Designing a minibinder for ribosomal protein bS6

The binder covers a stretch of beta sheet and an adjoining loop on the small ribosomal subunit protein bS6 from Candidatus Dojkabacteria bacterium. This surface mixes nonpolar side chains with acidic and basic ones.

Target sequence: MQTYEVMILYKPLLLEDIKKNTTSQIEKFVSSKGGSIKEVDNLGKRLLAYPIKKFEEGHYIEYSMNIEPSHINEFERELSLLDNVLRFLVIKK

Starting binder, a helical protein of 84 residues: QSEEYNEKFLREIAKEFRKNHPSASKKLAKALKNNDLEEVYKIIMDVIKDNPELKKEFKDFYKEFAGKDKRTFSRYIFKFFLMQ

In silico complex, binder last:
């Protein structure tokens, strides 16, 4: 198991909708690979320097997780397919 | 004071960063993904090399956070340089 920090910028949806739908999907994926989400930190709504997909703001949430490194490429692929995700970065700790 | 101050000068550096090529943004994301904060520092310092005031501010910011609070440093870098 390796610790990762996952920084995600979401479309400006209601926080409860992000939690119910997208954060839940992330938790299920990580758990299905034998990993776990340790923390979920809502860092707030941000104005963007310029539009991304015509959105001028978004919600920033950070996750701390443990997962085997062999699953990270698939995890990043799964994130890239989520319609609500504008940007993400997975940081190896 | 320090959070509001940090955000002000980081926005100015981000303006200089955006004048540069997308390759600098890709290099920065790669460095941060590998938790290579020294490389993050080098990339940003190169972008602002002709602005001694911004260089001083970023050097002080790096000294304050990178060895002591790497998580907060990485959050600032993501927010101001990579959420574009």
């Amino acid at each position: 198991m390796q610790t990762y920090e996952v920084m995600i910028l979401y479309k400006p949806l209601l926080l409860e909708d992000i939690k119910k739908n997208t954060t839940s999907q992330i938790e299920k994926f990580v758990s299905s690979k034998g990993g776990s989400i340790k923390e979920v930190d809502n860092l707030g709504k941000r104005l963007l320097a310029y539009p991304i997909k015509k959105f001028e703001e978004g919600h920033y949430i950070e996750y701390s997780m443990n997962i085997e490194p062999s699953h990270i490429n698939e995890f990043e692929r799964e994130l890239s397919l989520l319609d609500n995700v504008l940007r993400f970065l997975v940081i190896k700790k | 004071q320090s959070e509001e101050y940090n955000e002000k000068f980081l926005r100015e550096i981000a303006k200089e960063f955006r004048k540069n090529h997308p390759s600098a943004s890709k290099k920065l994301a790669k460095a941060l993904k590998n938790n290579d904060l020294e490389e993050v520092y080098k990339i940003i310092m190169d972008v602002i090399k002709d602005n001694p005031e911004l260089k001083k501010e970023f050097k002080d910011f790096y000294k304050e956070f990178a060895g002591k609070d790497k998580r907060t440093f990485s959050r600032y870098i993501f927010k101001f340089f990579l959420m574009q």

At the start, the binder's helix 5 lies against the sheet, with its R71 and R75 reaching the acidic target residues E5, E39, D41 and E62. Helices 1 and 2 add contacts with target Y50 and around target L89, respectively. All structures here are computed, and every effect on binding is a prediction rather than a measurement. Each step modifies the current lead, the best design up to that point.

What happens with F78K and K79V in the binder's helix 5? Predicted binding is improved. F78 rests on target M7, Y60, F88 and L89, whereas K78 keeps M7 and L89 and adds salt bridges to target E5 and E62. Lysine plausibly suits this border, with a hydrocarbon stem for the nonpolar side and a charged tip for the acids. V79 stays against target Y60 and removes a positive charge from beside target R46. The pose shifts, drawing helix 1 onto target R46 and L47 as helix 2 loses contacts. Both replacements are carried forward.

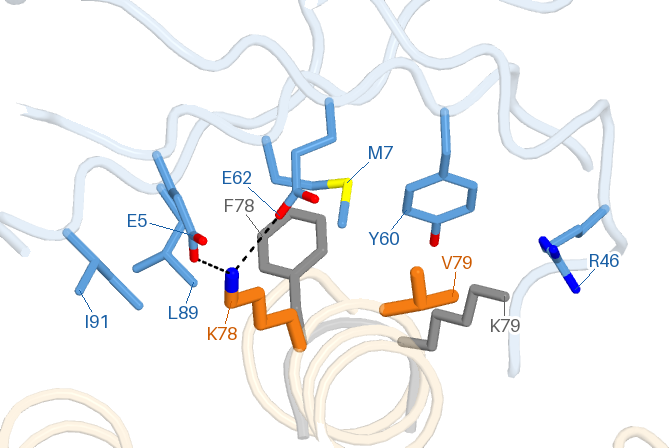
F78K and K79V, with old side chains in gray, new ones in orange, and target residues including E5, M7, Y60 and E62 in blue. Here and below, any dashes link polar atoms that lie close in one sampled model; only those that persist from model to model count as bonds in the text.

How does the binder fare with E7F in helix 1 and M83N in helix 5? Predicted binding is sharply reduced, and no reliable bound arrangement emerges. In the current lead, E7 pairs with target R46, while M83 sits in a largely nonpolar patch that includes target M7, L9, Y60, F88 and L89. Short, polar asparagine probably fills that patch poorly, though the lost charge pair may also matter.

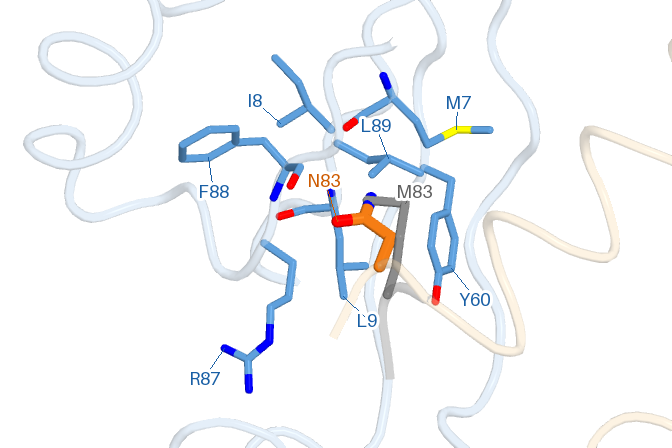
M83N laid onto the earlier design's pose, among target M7, L9, Y60, F88 and L89.

What about R75F and K78W in helix 5, with Q84R at the binder's tail? They greatly reduce predicted binding and leave the binder's placement uncertain. Aromatic rings cannot form the salt bridges that R75 makes with target D41 and E62, or that K78 makes with target E5 and E62. The glutamine that hydrogen bonds to target A49 and Y60 is gone too, so several causes are possible.

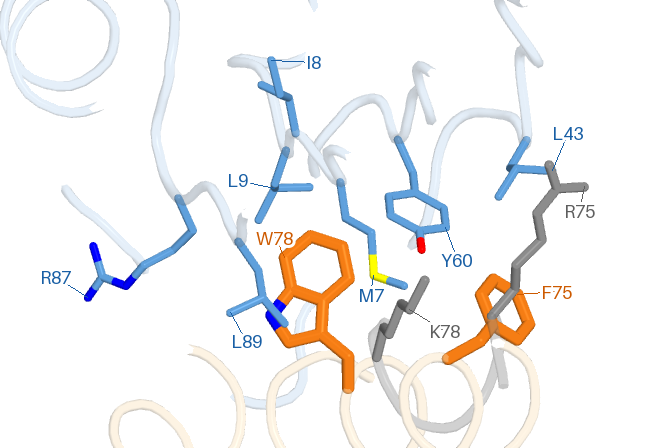
K78W and R75F with target M7, L9, L43, Y60 and L89.

What do E3V, I48V and M83N do together? Predicted binding is reduced. V3 in helix 1 gives up a salt bridge to target R46, and binder position 48 in helix 3 has no lasting target contact with either side chain. N83 leaves methionine's nonpolar patch for target Y50 and I52, where its backbone makes a hydrogen bond. These loop contacts apparently fail to repay the losses.

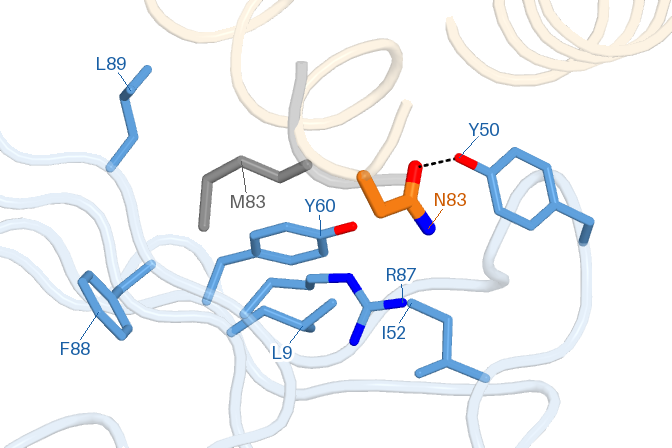
M83N with target L9, Y50, I52, Y60 and F88.

Where do R71H, K78L and Q84T take the design? The result is a large reduction in predicted binding, with no dependable pose to inspect. In the current lead, R71 pairs with target E39 and D41, and K78 with target E5 and E62. Mostly neutral histidine and nonpolar leucine probably forfeit that attraction, and threonine may be too short to copy glutamine's hydrogen bonds to target A49 and Y60.

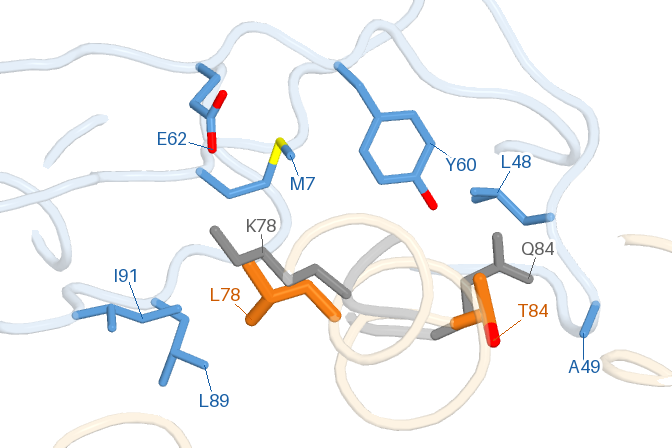
K78L and Q84T with target M7, A49, Y60, E62 and L89.

What if A14Y in helix 1 comes with R75F and Q84I? Predicted binding is strongly reduced, and the binder cannot be placed with confidence. A14 only grazes target A49, so whether tyrosine fits there is unclear. Phenylalanine removes the charge facing target D41 and E62, and isoleucine lacks glutamine's hydrogen-bonding amide. This step cannot separate their effects.

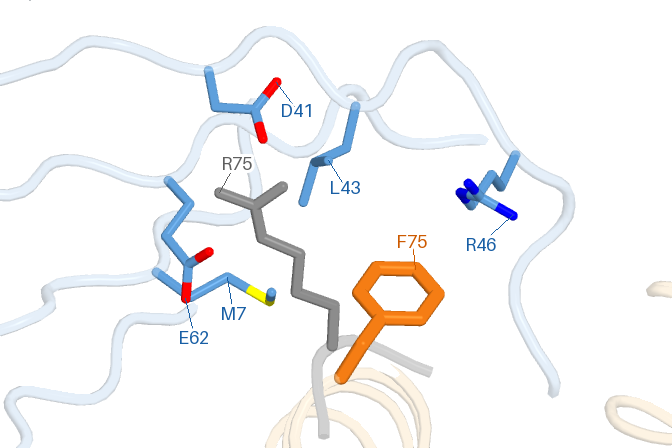
R75F with target M7, D41, L43, R46 and E62.

How does helix 5 respond to Y76R, V79L and M83W? Predicted binding is reduced. W83 keeps much of methionine's patch, L79 trades target Y60 for L43 and R46, and R76 loses tyrosine's faint touch on target R46. The pose shifts, restoring some helix 2 contacts but breaking the salt bridges from binder E3 and E7 to target R46. The added bulk at 79 and 83 may be what moves the binder.

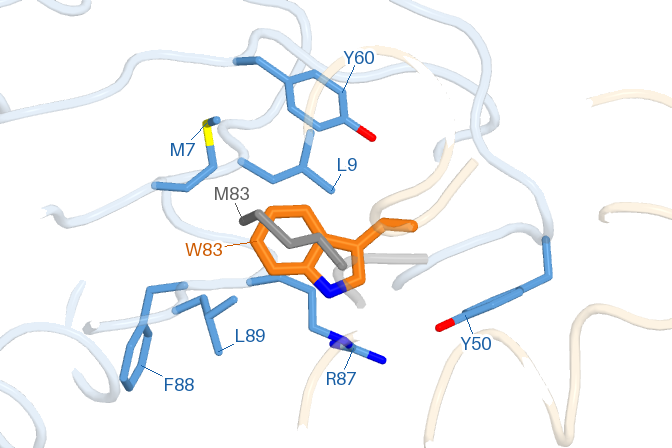
M83W with target M7, L9, Y60, F88 and L89.

What comes of E7A, N35L and K78G? This combination reduces predicted binding. L35, in a binder loop, exchanges a hydrogen bond to target K93 for nonpolar contact with target I91. A7 lets go of target R46, and G78, having no side chain, loses target E5 and E62 and only brushes L89. The binder shifts, and its new contacts seem not to make up for the missing salt bridges.

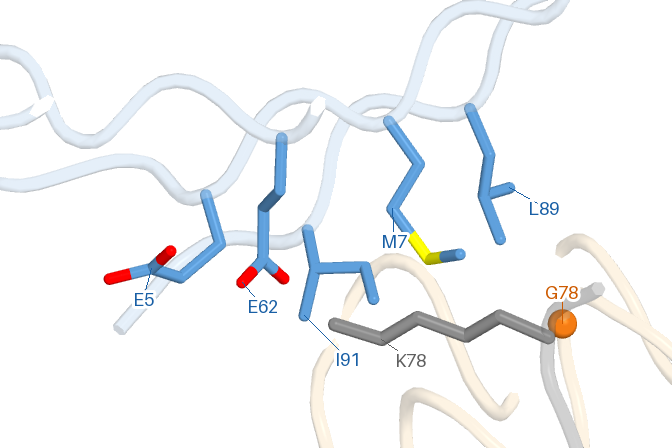
K78G with target E5, M7, E62, L89 and I91.

What is the effect of R11S, R75H and L82A? Predicted binding is reduced. S11 in helix 1 no longer reaches target L47, and A82 in helix 5 keeps only a trace of leucine's contact with target L89. H75 lies against target M7 and L43 and hydrogen bonds to E62, but arginine's salt bridges are lost. Each side chain is shorter, and any could contribute.

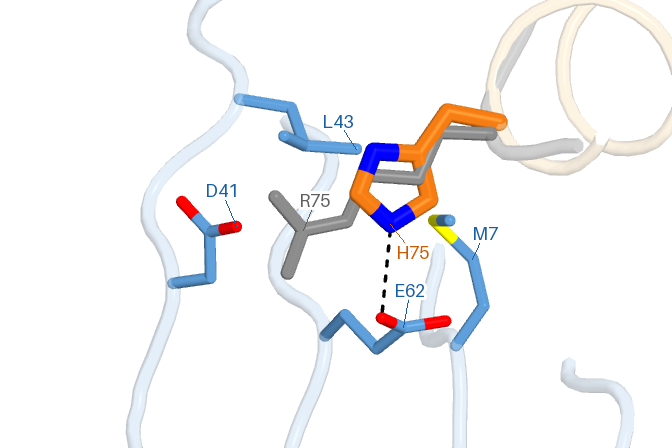
R75H with target M7, D41, L43 and E62.

How do R71K and M83N work as a pair? They leave predicted binding reduced. K71 keeps the positive charge but not the salt bridges to target E39 and D41, suggesting that arginine's reach and broad tip matter here. N83 moves from the nonpolar patch to target L48 and A49, while binder L82 settles onto target M7 and Y60 in a shifted pose.

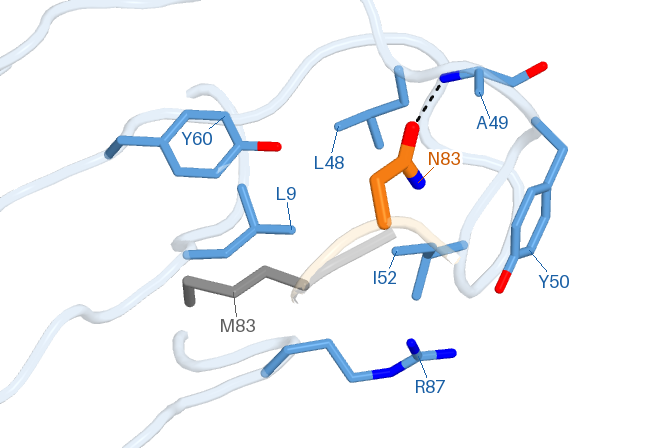
M83N with target L9, L48, A49 and Y60.

What follows from E4D in helix 1, E57Q in helix 4 and F80L in helix 5? Predicted binding is greatly improved, and this becomes the current lead. None of these positions holds a steady target contact before or after, so direct contacts do not explain the gain. Elsewhere, binder R11 gains target L48, binder K15 gains target A49, and binder F81 takes over from L82 on target L89. Binder M83 now lies against the target loop at A49. An indirect effect on how the helices sit together is possible.

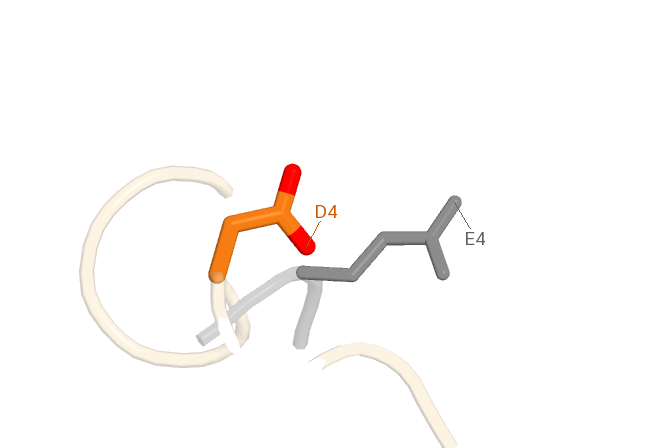
E4D on the binder, with no target residue close enough to be drawn.

How does this design take R11K, K15W and F81L? Predicted binding is much reduced. R11 spans target L47, L48 and A49, but K11 holds only A49. W15 contacts target Y50 in place of A49. In helix 5, L81 scarcely reaches target R87 and L89, both of which F81 engages. Thinner coverage of the loop and the sheet is a likely cause.

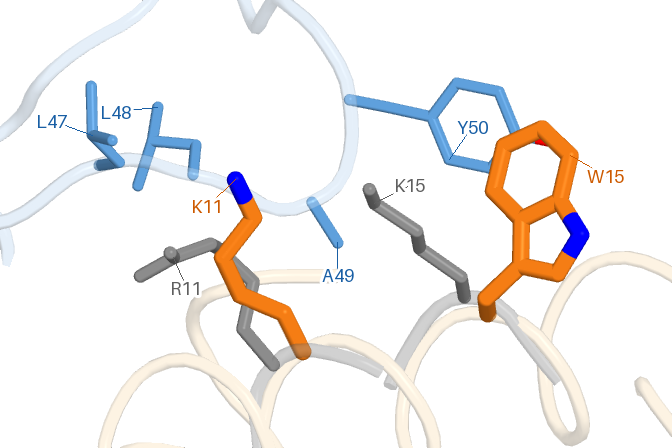
R11K and K15W with target L47, L48, A49 and Y50.

What do A14E, R75Q and Q84F bring? They reduce predicted binding by a large margin. E14 makes firmer contact with target A49, but Q75 offers target D41 and E62 only neutral hydrogen bonds in place of salt bridges. F84 loses the backbone hydrogen bonds that now tie the binder's tail to target Y50 and R87. Either loss could contribute, as could the loosening of binder R11 and K15 from the loop.

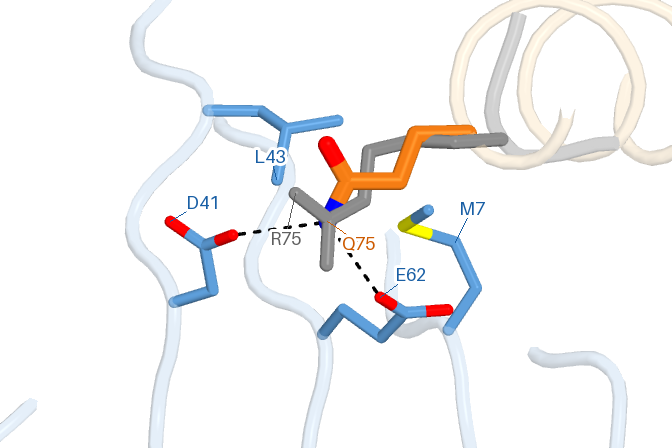
R75Q with target M7, D41, L43 and E62.

What happens when F9M and K15D in helix 1 accompany Q84I? Predicted binding is improved, and all three are carried forward. Binder position 9 has no lasting target contact either way, and D15 touches target A49 more lightly than lysine does. I84 preserves the hydrogen bonds to target Y50 and R87, which use the binder's backbone and so need no glutamine. The contacts suggest why isoleucine is tolerated but do not explain the gain.

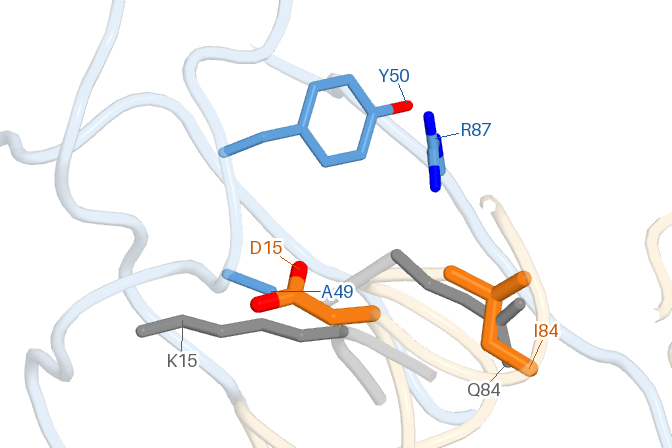
Q84I and K15D with target A49, Y50 and R87.

What about E7F and M83N, with K33R in helix 2? Predicted binding is essentially unchanged, and the current lead stays. F7 lies against target R46 instead of forming a salt bridge, and binder D4 picks up that pairing. R33, like lysine, only skims target L89 through K92. N83 hydrogen bonds to target Y60 and the backbone of A49. E7F and M83N may cost less than before because D4 can substitute, and because the methionine being replaced now rests on target L48 and A49, outside the nonpolar patch.

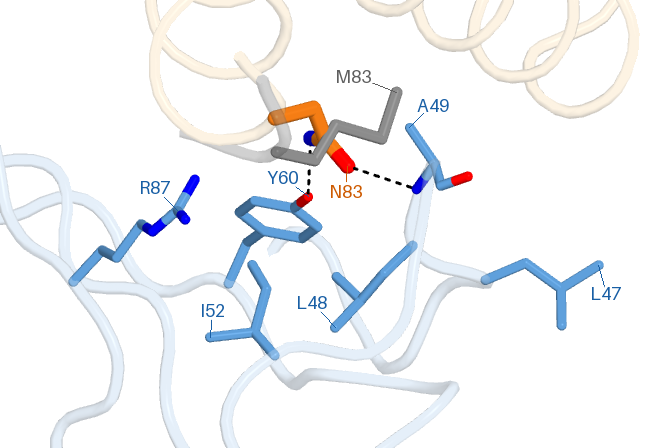
M83N with target L47, L48, A49 and Y60.

How do A14S, R71L and M83R turn out? Predicted binding is steeply reduced. S14 grazes target A49 just as alanine does, but L71 abandons the salt bridges to target E39 and D41. R83 finds hydrogen bonds to target Y60 and the backbone of L47, yet brings its positive charge close to target R46. Lost attraction and added repulsion probably combine.

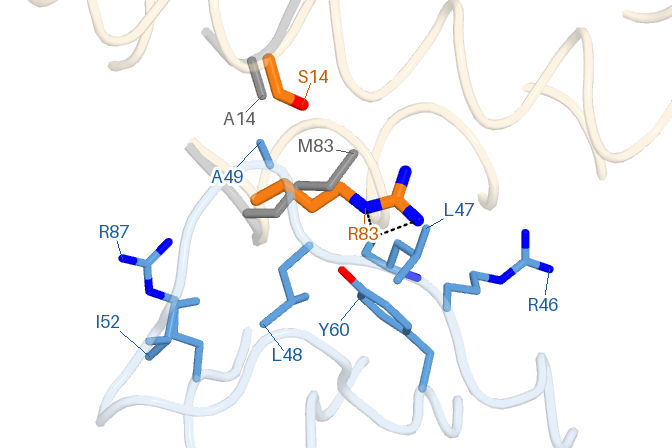
M83R and A14S with target R46, L47, A49 and Y60.

What results from pairing E7F with R75A? Predicted binding is about the same, and neither replacement is kept. A75 loses the salt bridges to target D41 and E62, but binder R71 gains bridges to target E5 and E62. F7 spreads over target L43, R46 and Y60, while binder D4 again takes over the pairing with R46. These gains appear to offset the losses, so R75 is not indispensable.

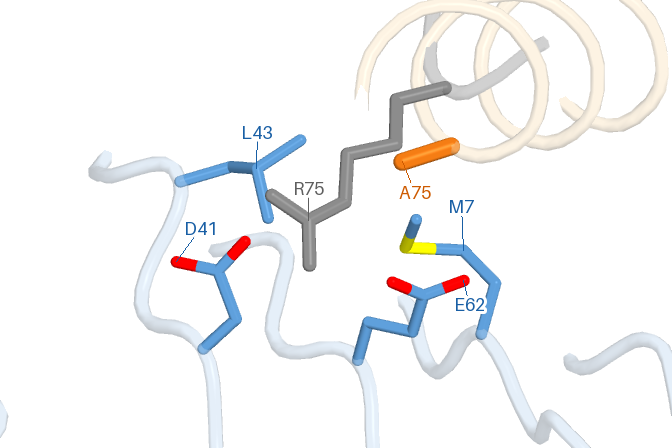
R75A with target M7, D41, L43 and E62.

The best design overall carries E4D, F9M, K15D, E57Q, F78K, K79V, F80L and Q84I. Its predicted binding is greatly improved over the start, and its interface is modelled with confidence.

Final sequence: QSEDYNEKMLREIADEFRKNHPSASKKLAKALKNNDLEEVYKIIMDVIKDNPELKKQFKDFYKEFAGKDKRTFSRYIKVLFLMI

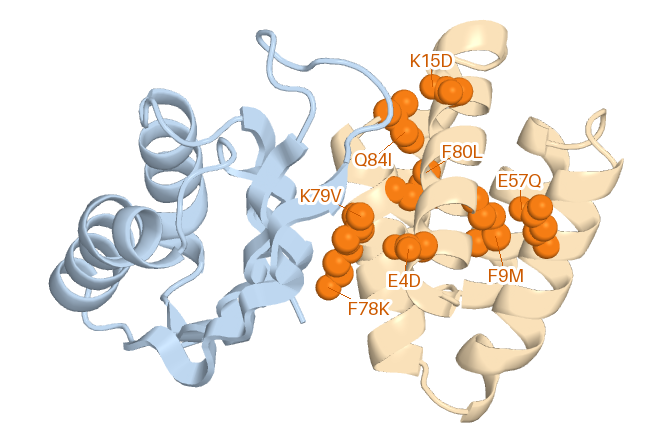
The whole final complex, with the target in pale blue, the binder in pale orange and side chains that differ from the start as orange spheres.

What does this target want from a binder? The predictions favor long, positive side chains at binder positions 71, 75 and 78, facing target E5, E39, D41 and E62. Beside them they favor nonpolar ones: V79 on target Y60, F81 on target L89, L82 in the patch around target M7, L9 and F88, and M83 on target L48 and A49. Binder position 84 needs a residue that lets its backbone reach target Y50 and R87. From helix 1, acidic E3 and E7 meet target R46, while the long side chains of R11 and R18 cover the target loop from L47 to Y50.

Because replacements always come in groups, these individual roles remain inferences. The predictions argue against removing positive charge from the acidic cluster without compensation, shortening R11 and F81 together, placing arginine at binder position 83 beside target R46, or putting a small polar residue at whichever position fills the nonpolar patch. They also favor exploring positions outside the interface, where modest replacements can bring a large gain in predicted binding.